# Side-chain changes in a nanobody against a DUF1259 protein

The target was the DUF1259 domain-containing protein of Weizmannia acidilactici.

Target sequence: MIVSHPFCVVQRLRNINATILGRRTRSTLSLPFALSFENNRNGRTLNLGETVILENEINPFLTALRKRGITVTAVHNHRLFDSPRLMYMHWENVGNPFEFAQNSISTAKEAGLF

Starting nanobody, numbered sequentially along the chain: QVQLVESGGGSVQAGGSLRLSCAASGNIQSFFNIGWFRQGPGKEREGVASIISFFDQPYYTDSVKGRFTISQDNAKNTIYLQMNSLKPEDTAMYFCAGTTKLTDDPLNPKKYQYWGRGTQVTVSS

Predicted complex (target, then binder):
């Protein structure tokens, strides 16, 4: 459910061929694309997004999110020993959760994450 | 542009099972919501099960929970409805439908723009 009390999380894994410490990874800790929705007030929720992202995907995805008025709040790595380099990007707003979800999915597809 | 074609309907005795298939002519991932609807004799069309395709997140109407399972196979561009423990009340024309907008009411037929022609399911006692 996109709108559930006390919160809702939806996620899937990105299809990136990655290793951590030389071992293949398909973990939700390494390859997520995830959205969460909470604190519903009159149809407006706190909406958070997180994705694993490759370095060359960061600026296209960031630009597309910003064109939709969505706040990008962090870009960083989680790990030191990955191959390829896995970065993580976070975006957020307060608003309609279905618009945020659709915009997040559409933007990810446009930027080539999926 | 995307066309939906249902199959797998038929007649079955109460307690039996059927599996419906819905093949899409285009990319099924172009739908944000896709699912199964039914219309029984003298009744309005109602939602049965639907899925948020991107997240594989299902929704079911209460009368089919625990008996029906919606699933998708993106490689085959197909969604399925596994119907177990069928009852005479499940008798209906079953339709596959899709929409390109996420909806807060995923079992509401009015939210869907792309429709198949339907497949008949008849459950006899």
């Amino acid at each position: 459910m996109i709108v559930s009390h006390p919160f809702c999380v939806v996620q899937r894994l990105r299809n990136i061929n990655a290793t951590i410490l030389g071992r293949r990874t398909r973990s939700t800790l390494s390859l997520p694309f995830a959205l969460s929705f909470e604190n519903n007030r009159n149809g407006r929720t706190l909406n958070l997004g997180e994705t694993v992202i490759l370095e060359n995907e960061i600026n296209p995805f960031l630009t597309a999110l910003r064109k939709r008025g969505i706040t990008v709040t962090a870009v960083h790595n989680h790990r030191l020993f990955d191959s390829p380099r896995l970065m993580y990007m976070h975006w957020e707003n307060v608003g309609n959760p279905f618009e945020f979800a659709q915009n997040s999915i559409s933007t990810a597809k446009e930027a080539g994450l999926f | 542009q995307v066309q939906l074609v249902e199959s797998g309907g038929g007649s079955v005795q109460a307690g039996g099972s059927l599996r419906l298939s819905c093949a899409a002519s285009g990319n099924i991932q172009s739908f944000f919501n896709i699912g199964w609807f039914r219309q029984g004799p003298g009744k309005e069309r109602e939602g049965v099960a639907s899925i948020i395709s991107f997240f594989d997140q299902p929704y079911y109407t209460d009368s089919v929970k625990g008996r029906f399972t919606i699933s998708q196979d993106n490689a085959k561009n197909t969604i399925y409805l596994q119907m177990n423990s069928l009852k005479p009340e499940d008798t209906a024309m079953y339709f596959c439908a899709g929409t390109t907008k996420l909806t807060d009411d995923p079992l509401n037929p009015k939210k869907y723009q792309y429709w198949g022609r339907g497949t008949q399911v008849t459950v006899s006692s």

All structures and changes in binding described here were predicted by computer, and none was measured in the lab.

Mutant 1. The F54G variant was predicted to bind far less tightly than its parent, the starting design. In CDR2, the binder's Phe54 had rested against target Arg12, Phe33, Ile105, Lys109 and Phe114, with a backbone hydrogen bond to Arg12. With glycine, the nanobody could not be placed reliably. The ring probably served as an anchor among these nonpolar groups and long side chains, and it was retained.

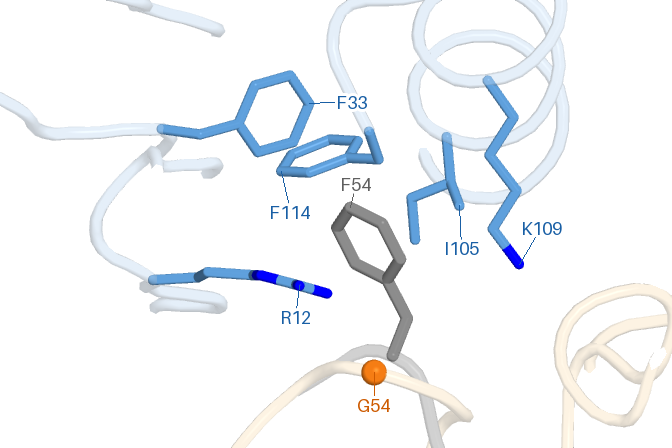
F54G beside target Arg12, Phe33, Ile105, Lys109 and Phe114, with the old side chain in gray, the new residue in orange and the target in blue. These views use one predicted model apiece and draw its polar contacts as dashes; the discussion ignores those that don't recur across predictions.

Mutant 2. With I52L/T100D/K101R/L102I adopted, the target was expected to be held more tightly. Binder Leu52 kept the contact with target Ile2, while Asp100 and Arg101 in CDR3 only grazed target Gln102, like their predecessors. Binder Ile102 preserved the packing on target Ile2, Ala101 and Gln102 and the backbone hydrogen bond to Gln102, and also reached Phe98. A closer nonpolar fit may have helped, although this mutant could not separate the four changes. It became the parent.

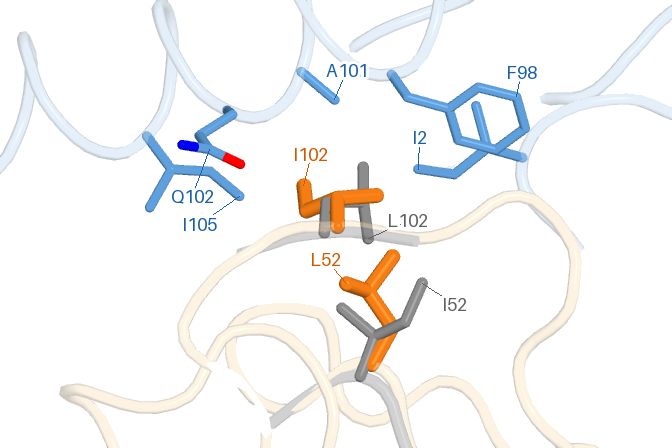
L102I and I52L with target Ile2, Phe98, Ala101, Gln102 and Ile105.

Mutant 3. Predicted binding after F54R/F55H/I102V/D104W was much weaker. The binder's Phe55 had lain against target Val10, Gln11, Phe33, Leu35 and Ile105, next to the patch covered by Phe54. No dependable arrangement emerged for the mutant. Charged or polar groups plausibly suited this largely hydrophobic surface poorly, though the two CDR3 changes could also have contributed.

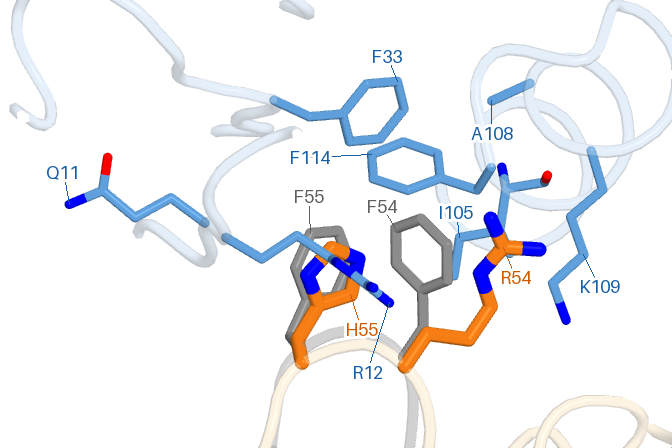
F55H and F54R, overlaid on the parent's pose, near target Gln11, Arg12, Phe33, Ile105 and Phe114.

Mutant 4. The modelled complex between the target and the F54L/R101W/I102V/D104S variant was far weaker than the parent's. Its geometry was too uncertain to yield contacts. Leucine kept binder position 54 hydrophobic but lacked the broad, flat ring, and valine and serine shortened two CDR3 side chains that had met target Phe98. Lost packing was a reasonable suspect, but no single change could be blamed.

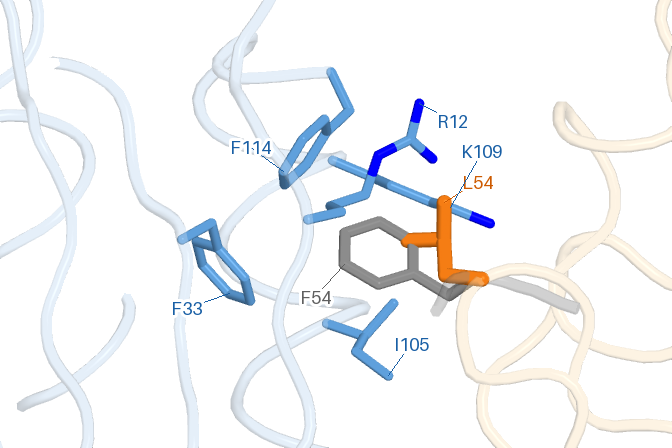
F54L among target Arg12, Phe33, Ile105, Lys109 and Phe114.

Mutant 5. Adopting I102L was predicted to loosen the hold on the target. Both isomers touched target Ile2, Phe98, Ala101 and Gln102 and made the backbone hydrogen bond to Gln102, so the contacts did not explain the difference. This reversal did isolate one change from mutant 2, and it favored isoleucine, perhaps because branching nearer the backbone fitted the target helix better. The binder kept Ile102.

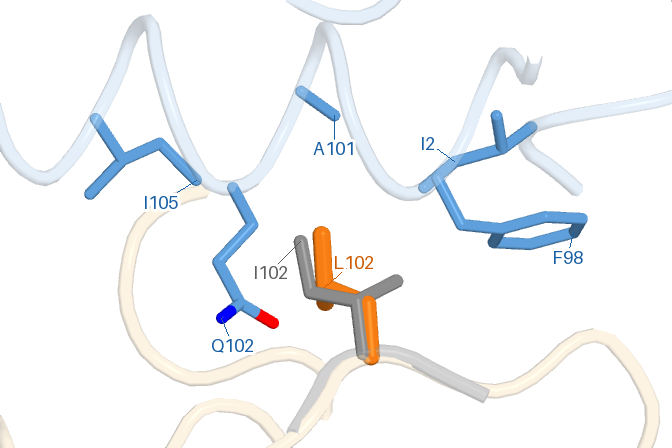
I102L against target Ile2, Phe98, Ala101, Gln102 and Ile105.

Mutant 6. Computed binding after Q57I was stronger. Gln57 in the binder's CDR2 had only brushed target Met1 and Val10, whereas Ile57 settled against Val10, on a strand. Exchanging a polar amide for a branched hydrocarbon probably extended the hydrophobic contact made by binder Phe55. The change was carried forward.

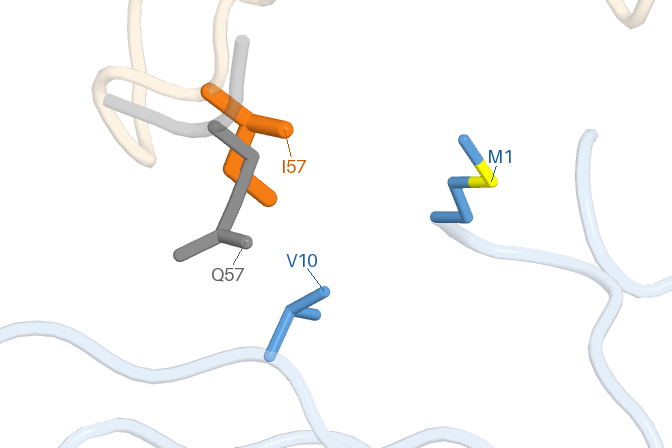
Q57I beside target Met1 and Val10.

Mutant 7. The L52V/Y59F/R101D/I102Y variant was predicted to bind far less tightly than the parent. There, binder Leu52 had met target Ile2, binder Tyr59 had met Met1, and binder Arg101 and Ile102 had both leaned on Gln102. The mutant found no convincing position. Tyrosine may have been too bulky at 102, or the charge reversal at 101 costly, but these effects were not separable from the CDR2 changes.

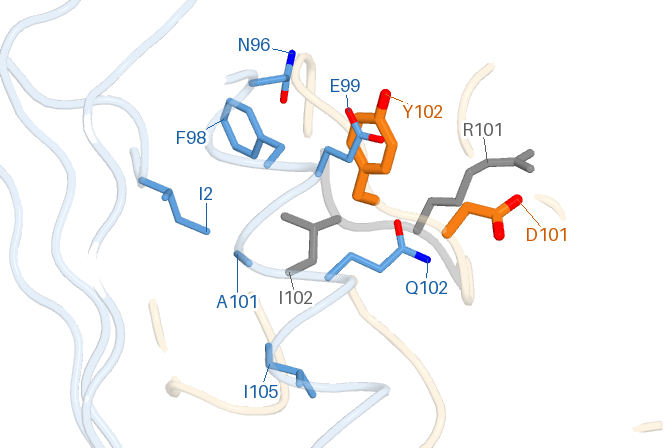
I102Y and R101D near target Ile2, Phe98, Glu99, Ala101 and Gln102.

Mutant 8. With Q29D/N33Y/I34M/K110E in place, the target was expected to be held more tightly. In CDR1, Asp29 lost the backbone hydrogen bond that Gln29 had made to target Lys109, keeping only a glancing contact, and binder Tyr33 just reached target Ile2. Binder positions 34 and 110 had no lasting contact before or after. The contacts thus did not account for the gain, which might have reflected charge or loop shape. All four changes entered the parent.

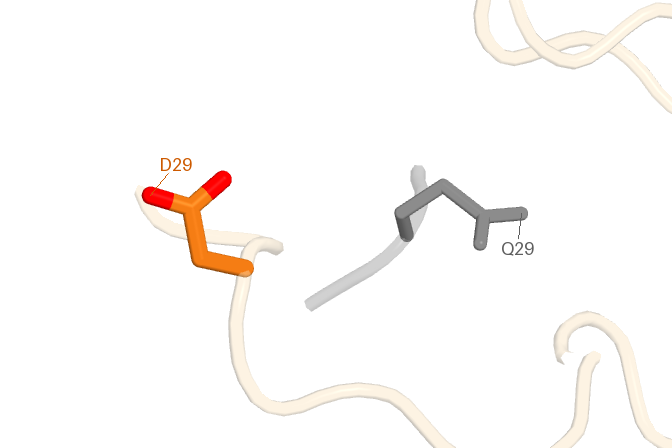
Q29D, with the old binder overlaid on the new pose and no target residue near enough to draw.

Mutant 9. Modelled binding after F54Y/F55S/Y59V/I102V was much weaker. The binder's paired phenylalanines had shared target Arg12, Phe33 and Ile105, and the mutant gave no trustworthy complex. Adding a hydroxyl to one ring and replacing the other with serine probably spoiled that packing, while the two valines offered less surface to target Met1 and the helix.

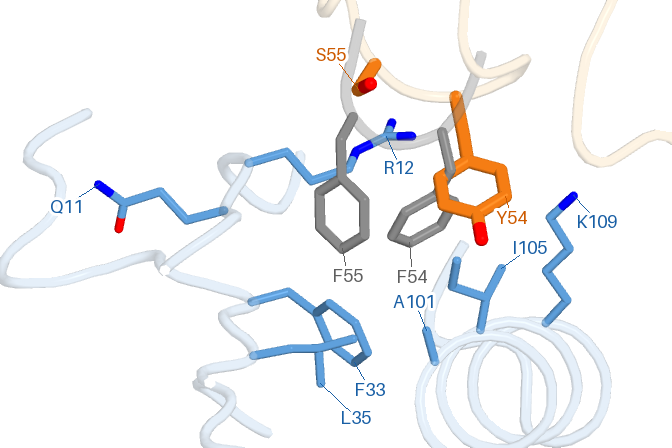
F54Y and F55S, overlaid on the parent's pose, with target Gln11, Arg12, Phe33, Leu35 and Ile105.

Mutant 10. The predicted complex between the target and the L52Y variant was far weaker than the parent's. Binder Leu52 had sat against target Ile2, but Tyr52 gave up that partner and met Met1 and Ile105 instead. The new contacts evidently did not compensate. This site had accepted both isoleucine and leucine, which suggested room for a medium aliphatic side chain but not a long ring with a polar tip.

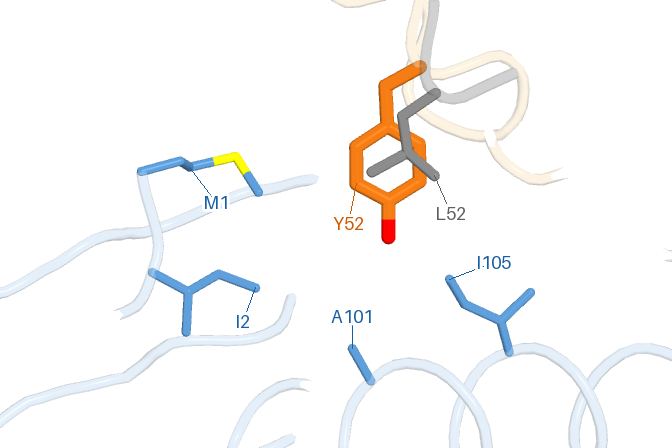
L52Y with target Met1, Ile2, Ala101 and Ile105.

Mutant 11. Adopting F32P/I57P was expected to leave the target held much more weakly. Phe32 in the binder's CDR1 had covered target Gln102 and Ile105, and binder Ile57 had covered Val10. The mutant's placement was unresolved. Proline restricts the backbone and removes its amide hydrogen, so distorted loops may have added to the loss of both side chains.

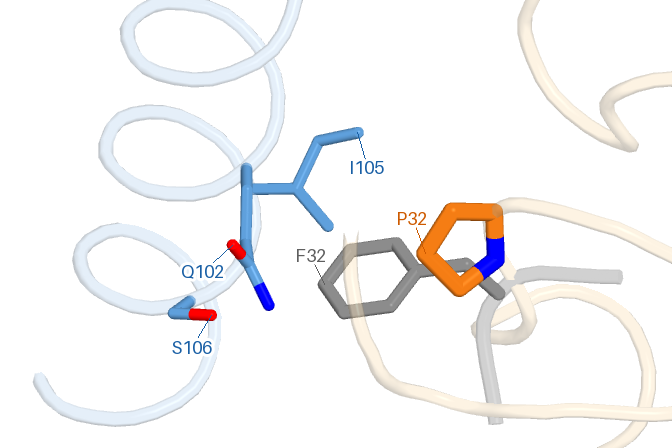
F32P beside target Gln102, Ile105 and Ser106.

Mutant 12. Predicted binding after L52V/Y59P/R101K/D104F was far weaker. Binder Asp104 had lain against target Phe98, but offering that ring an aromatic partner, together with the other changes, produced no credible binding mode. Valine at 52 and proline at 59 may have undermined the grip on target Ile2 and Met1, so the effect of Phe104 itself remained unknown.

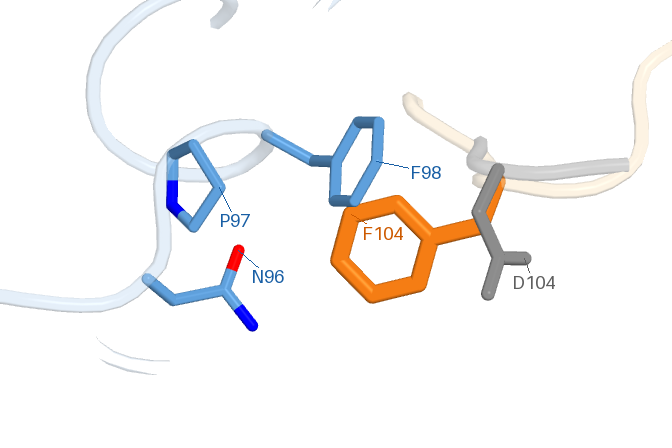
D104F, overlaid on the parent's pose, near target Asn96, Pro97 and Phe98.

Mutant 13. The F32M/Y59D/R101E/I102G variant was computed to bind less tightly than the parent. Binder Met32 still covered target Gln102 and Ile105, and Glu101 still skimmed Gln102, but Asp59 scarcely reached target Met1. Binder Gly102 kept the backbone hydrogen bond to target Gln102 while losing all of isoleucine's packing. Binder Asp29 gained a backbone hydrogen bond to target Lys109, apparently too little to offset the lost nonpolar contact.

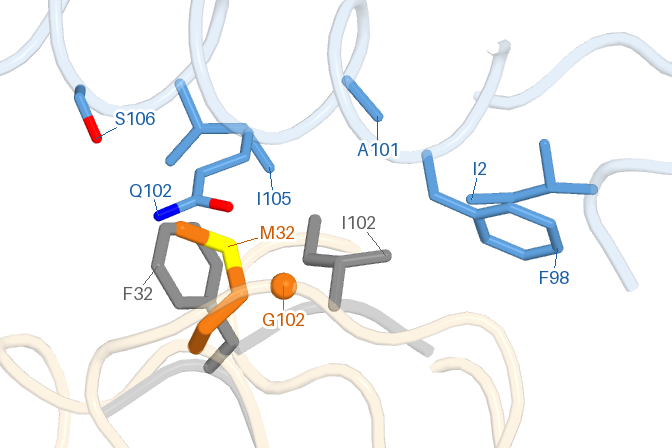
I102G and F32M with target Ile2, Phe98, Ala101, Gln102 and Ile105.

Mutant 14. With R101W adopted, the predicted hold on the target was much weaker. Arginine and tryptophan each made only marginal contact with target Gln102, so the contacts left this large loss unexplained. An effect on the shape of CDR3 was one possibility. The parent kept Arg101.

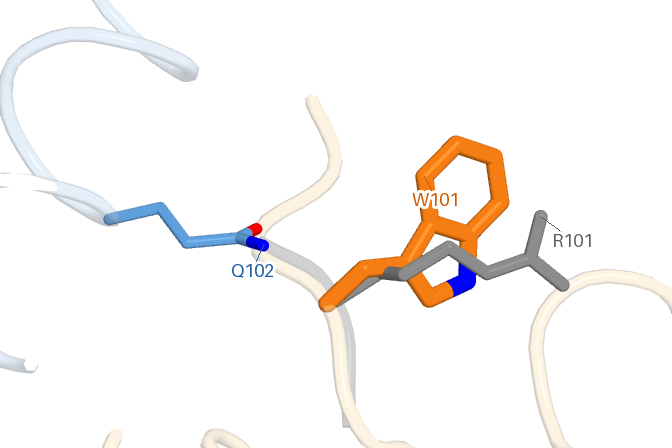
R101W beside target Gln102.

Mutant 15. Computed binding after F31G/F55L was far weaker. Binder Phe31 had merely grazed target Lys109, whereas Phe55 had spanned target Val10, Gln11, Arg12, Phe33, Leu35 and Ile105. The mutant could not be positioned with confidence. Leucine probably filled the ring's space poorly, although glycine might also have loosened CDR1.

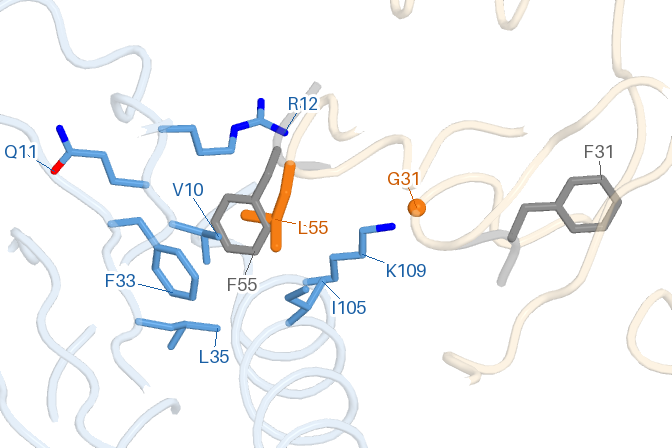
F55L and F31G with target Val10, Phe33, Leu35, Ile105 and Lys109.

Mutant 16. The modelled complex between the target and the F55L/Y59G/I102P/T103I variant was much weaker than the parent's. The changes removed the binder's rings from the target strands and Met1, put proline against the helix, and replaced a threonine that had lightly touched target Phe98. No reliable structure resulted. Leucine at 55 was again a suspect, but again it had not been tested alone.

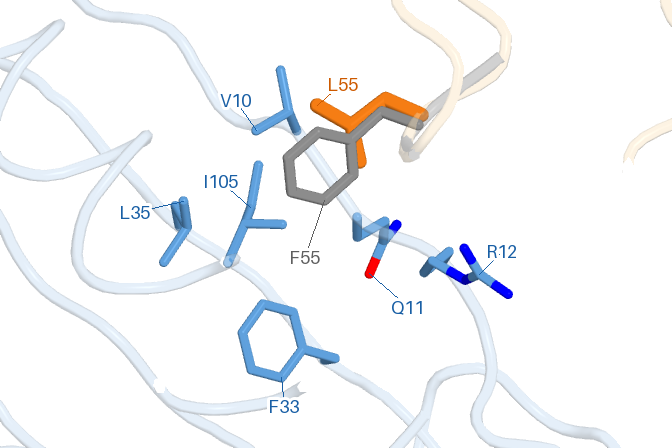
F55L, overlaid on the parent's pose, among target Val10, Gln11, Arg12, Phe33, Leu35 and Ile105.

Mutant 17. Adopting F55Y was predicted to weaken the hold on the target greatly. A single added hydroxyl turned a well-defined complex into an uncertain one. Because binder Phe55 had nestled among target Val10, Phe33, Leu35 and Ile105, the hydroxyl probably lacked either room or a hydrogen-bonding partner. The parent was unchanged.

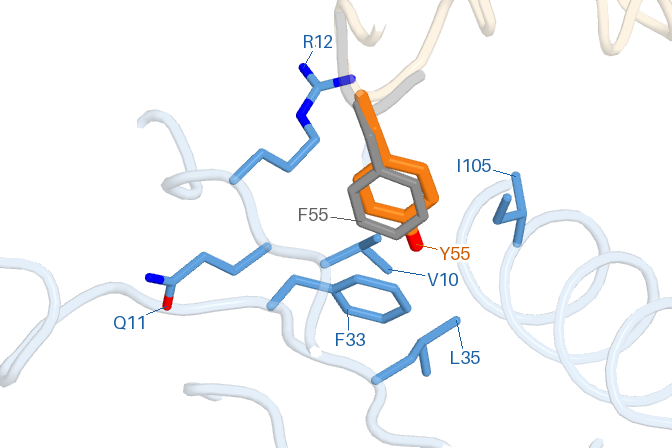
F55Y, overlaid on the parent's pose, among target Val10, Gln11, Arg12, Phe33, Leu35 and Ile105.

Mutant 18. Predicted binding after F31L/T99A was stronger. Binder Leu31 lost the faint contact that Phe31 had made with target Lys109, and binder position 99 in CDR3 had no persistent contact in either form. The interface offered no direct explanation, though the smaller side chains may have let the loops settle more favorably. Both changes were kept.

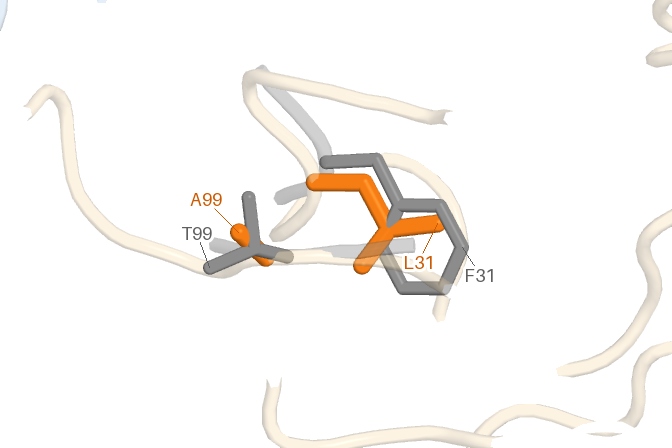
F31L and T99A, with no target residue near enough to draw.

Mutant 18 was the best design overall, carrying Q29D/F31L/N33Y/I34M/I52L/Q57I/T99A/T100D/K101R/L102I/K110E. It was predicted to bind far more tightly than the starting nanobody, and its interface was modelled with confidence.

Final sequence: QVQLVESGGGSVQAGGSLRLSCAASGNIDSLFYMGWFRQGPGKEREGVASILSFFDIPYYTDSVKGRFTISQDNAKNTIYLQMNSLKPEDTAMYFCAGADRITDDPLNPEKYQYWGRGTQVTVSS

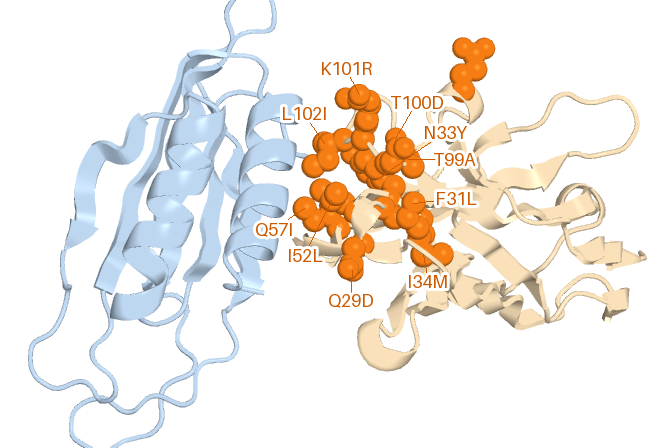
The whole final complex, with the target in pale blue, the binder in pale orange and side chains that differ from the start as orange spheres.

For this target, the predictions favored a largely hydrophobic binding face built around two phenylalanines in CDR2. Binder Phe54 lay against target Arg12, Phe33, Ile105, Lys109 and Phe114, and Phe55 extended the patch to Val10, Gln11 and Leu35. Around them, the predictions preferred medium aliphatic side chains: leucine at 52 against target Ile2, isoleucine at 57 against Val10, and isoleucine rather than leucine at 102 against Phe98, Ala101 and Gln102. Backbone hydrogen bonds tied binder positions 54 and 102 to target Arg12 and Gln102. Binder Phe32, Tyr59 and Asp104 completed the interface, though none was varied alone.

The predictions argued most clearly against removing the ring at binder position 54, against tyrosine at 52 or 55, and against tryptophan at 101. Every mutant that altered Phe54 or Phe55, or put proline at a contact, fared far worse, although most carried other changes too. The favored course was to preserve the central rings, add well-fitting nonpolar contact at their edge, and explore the surrounding loop positions, where predicted gains came even without new packing.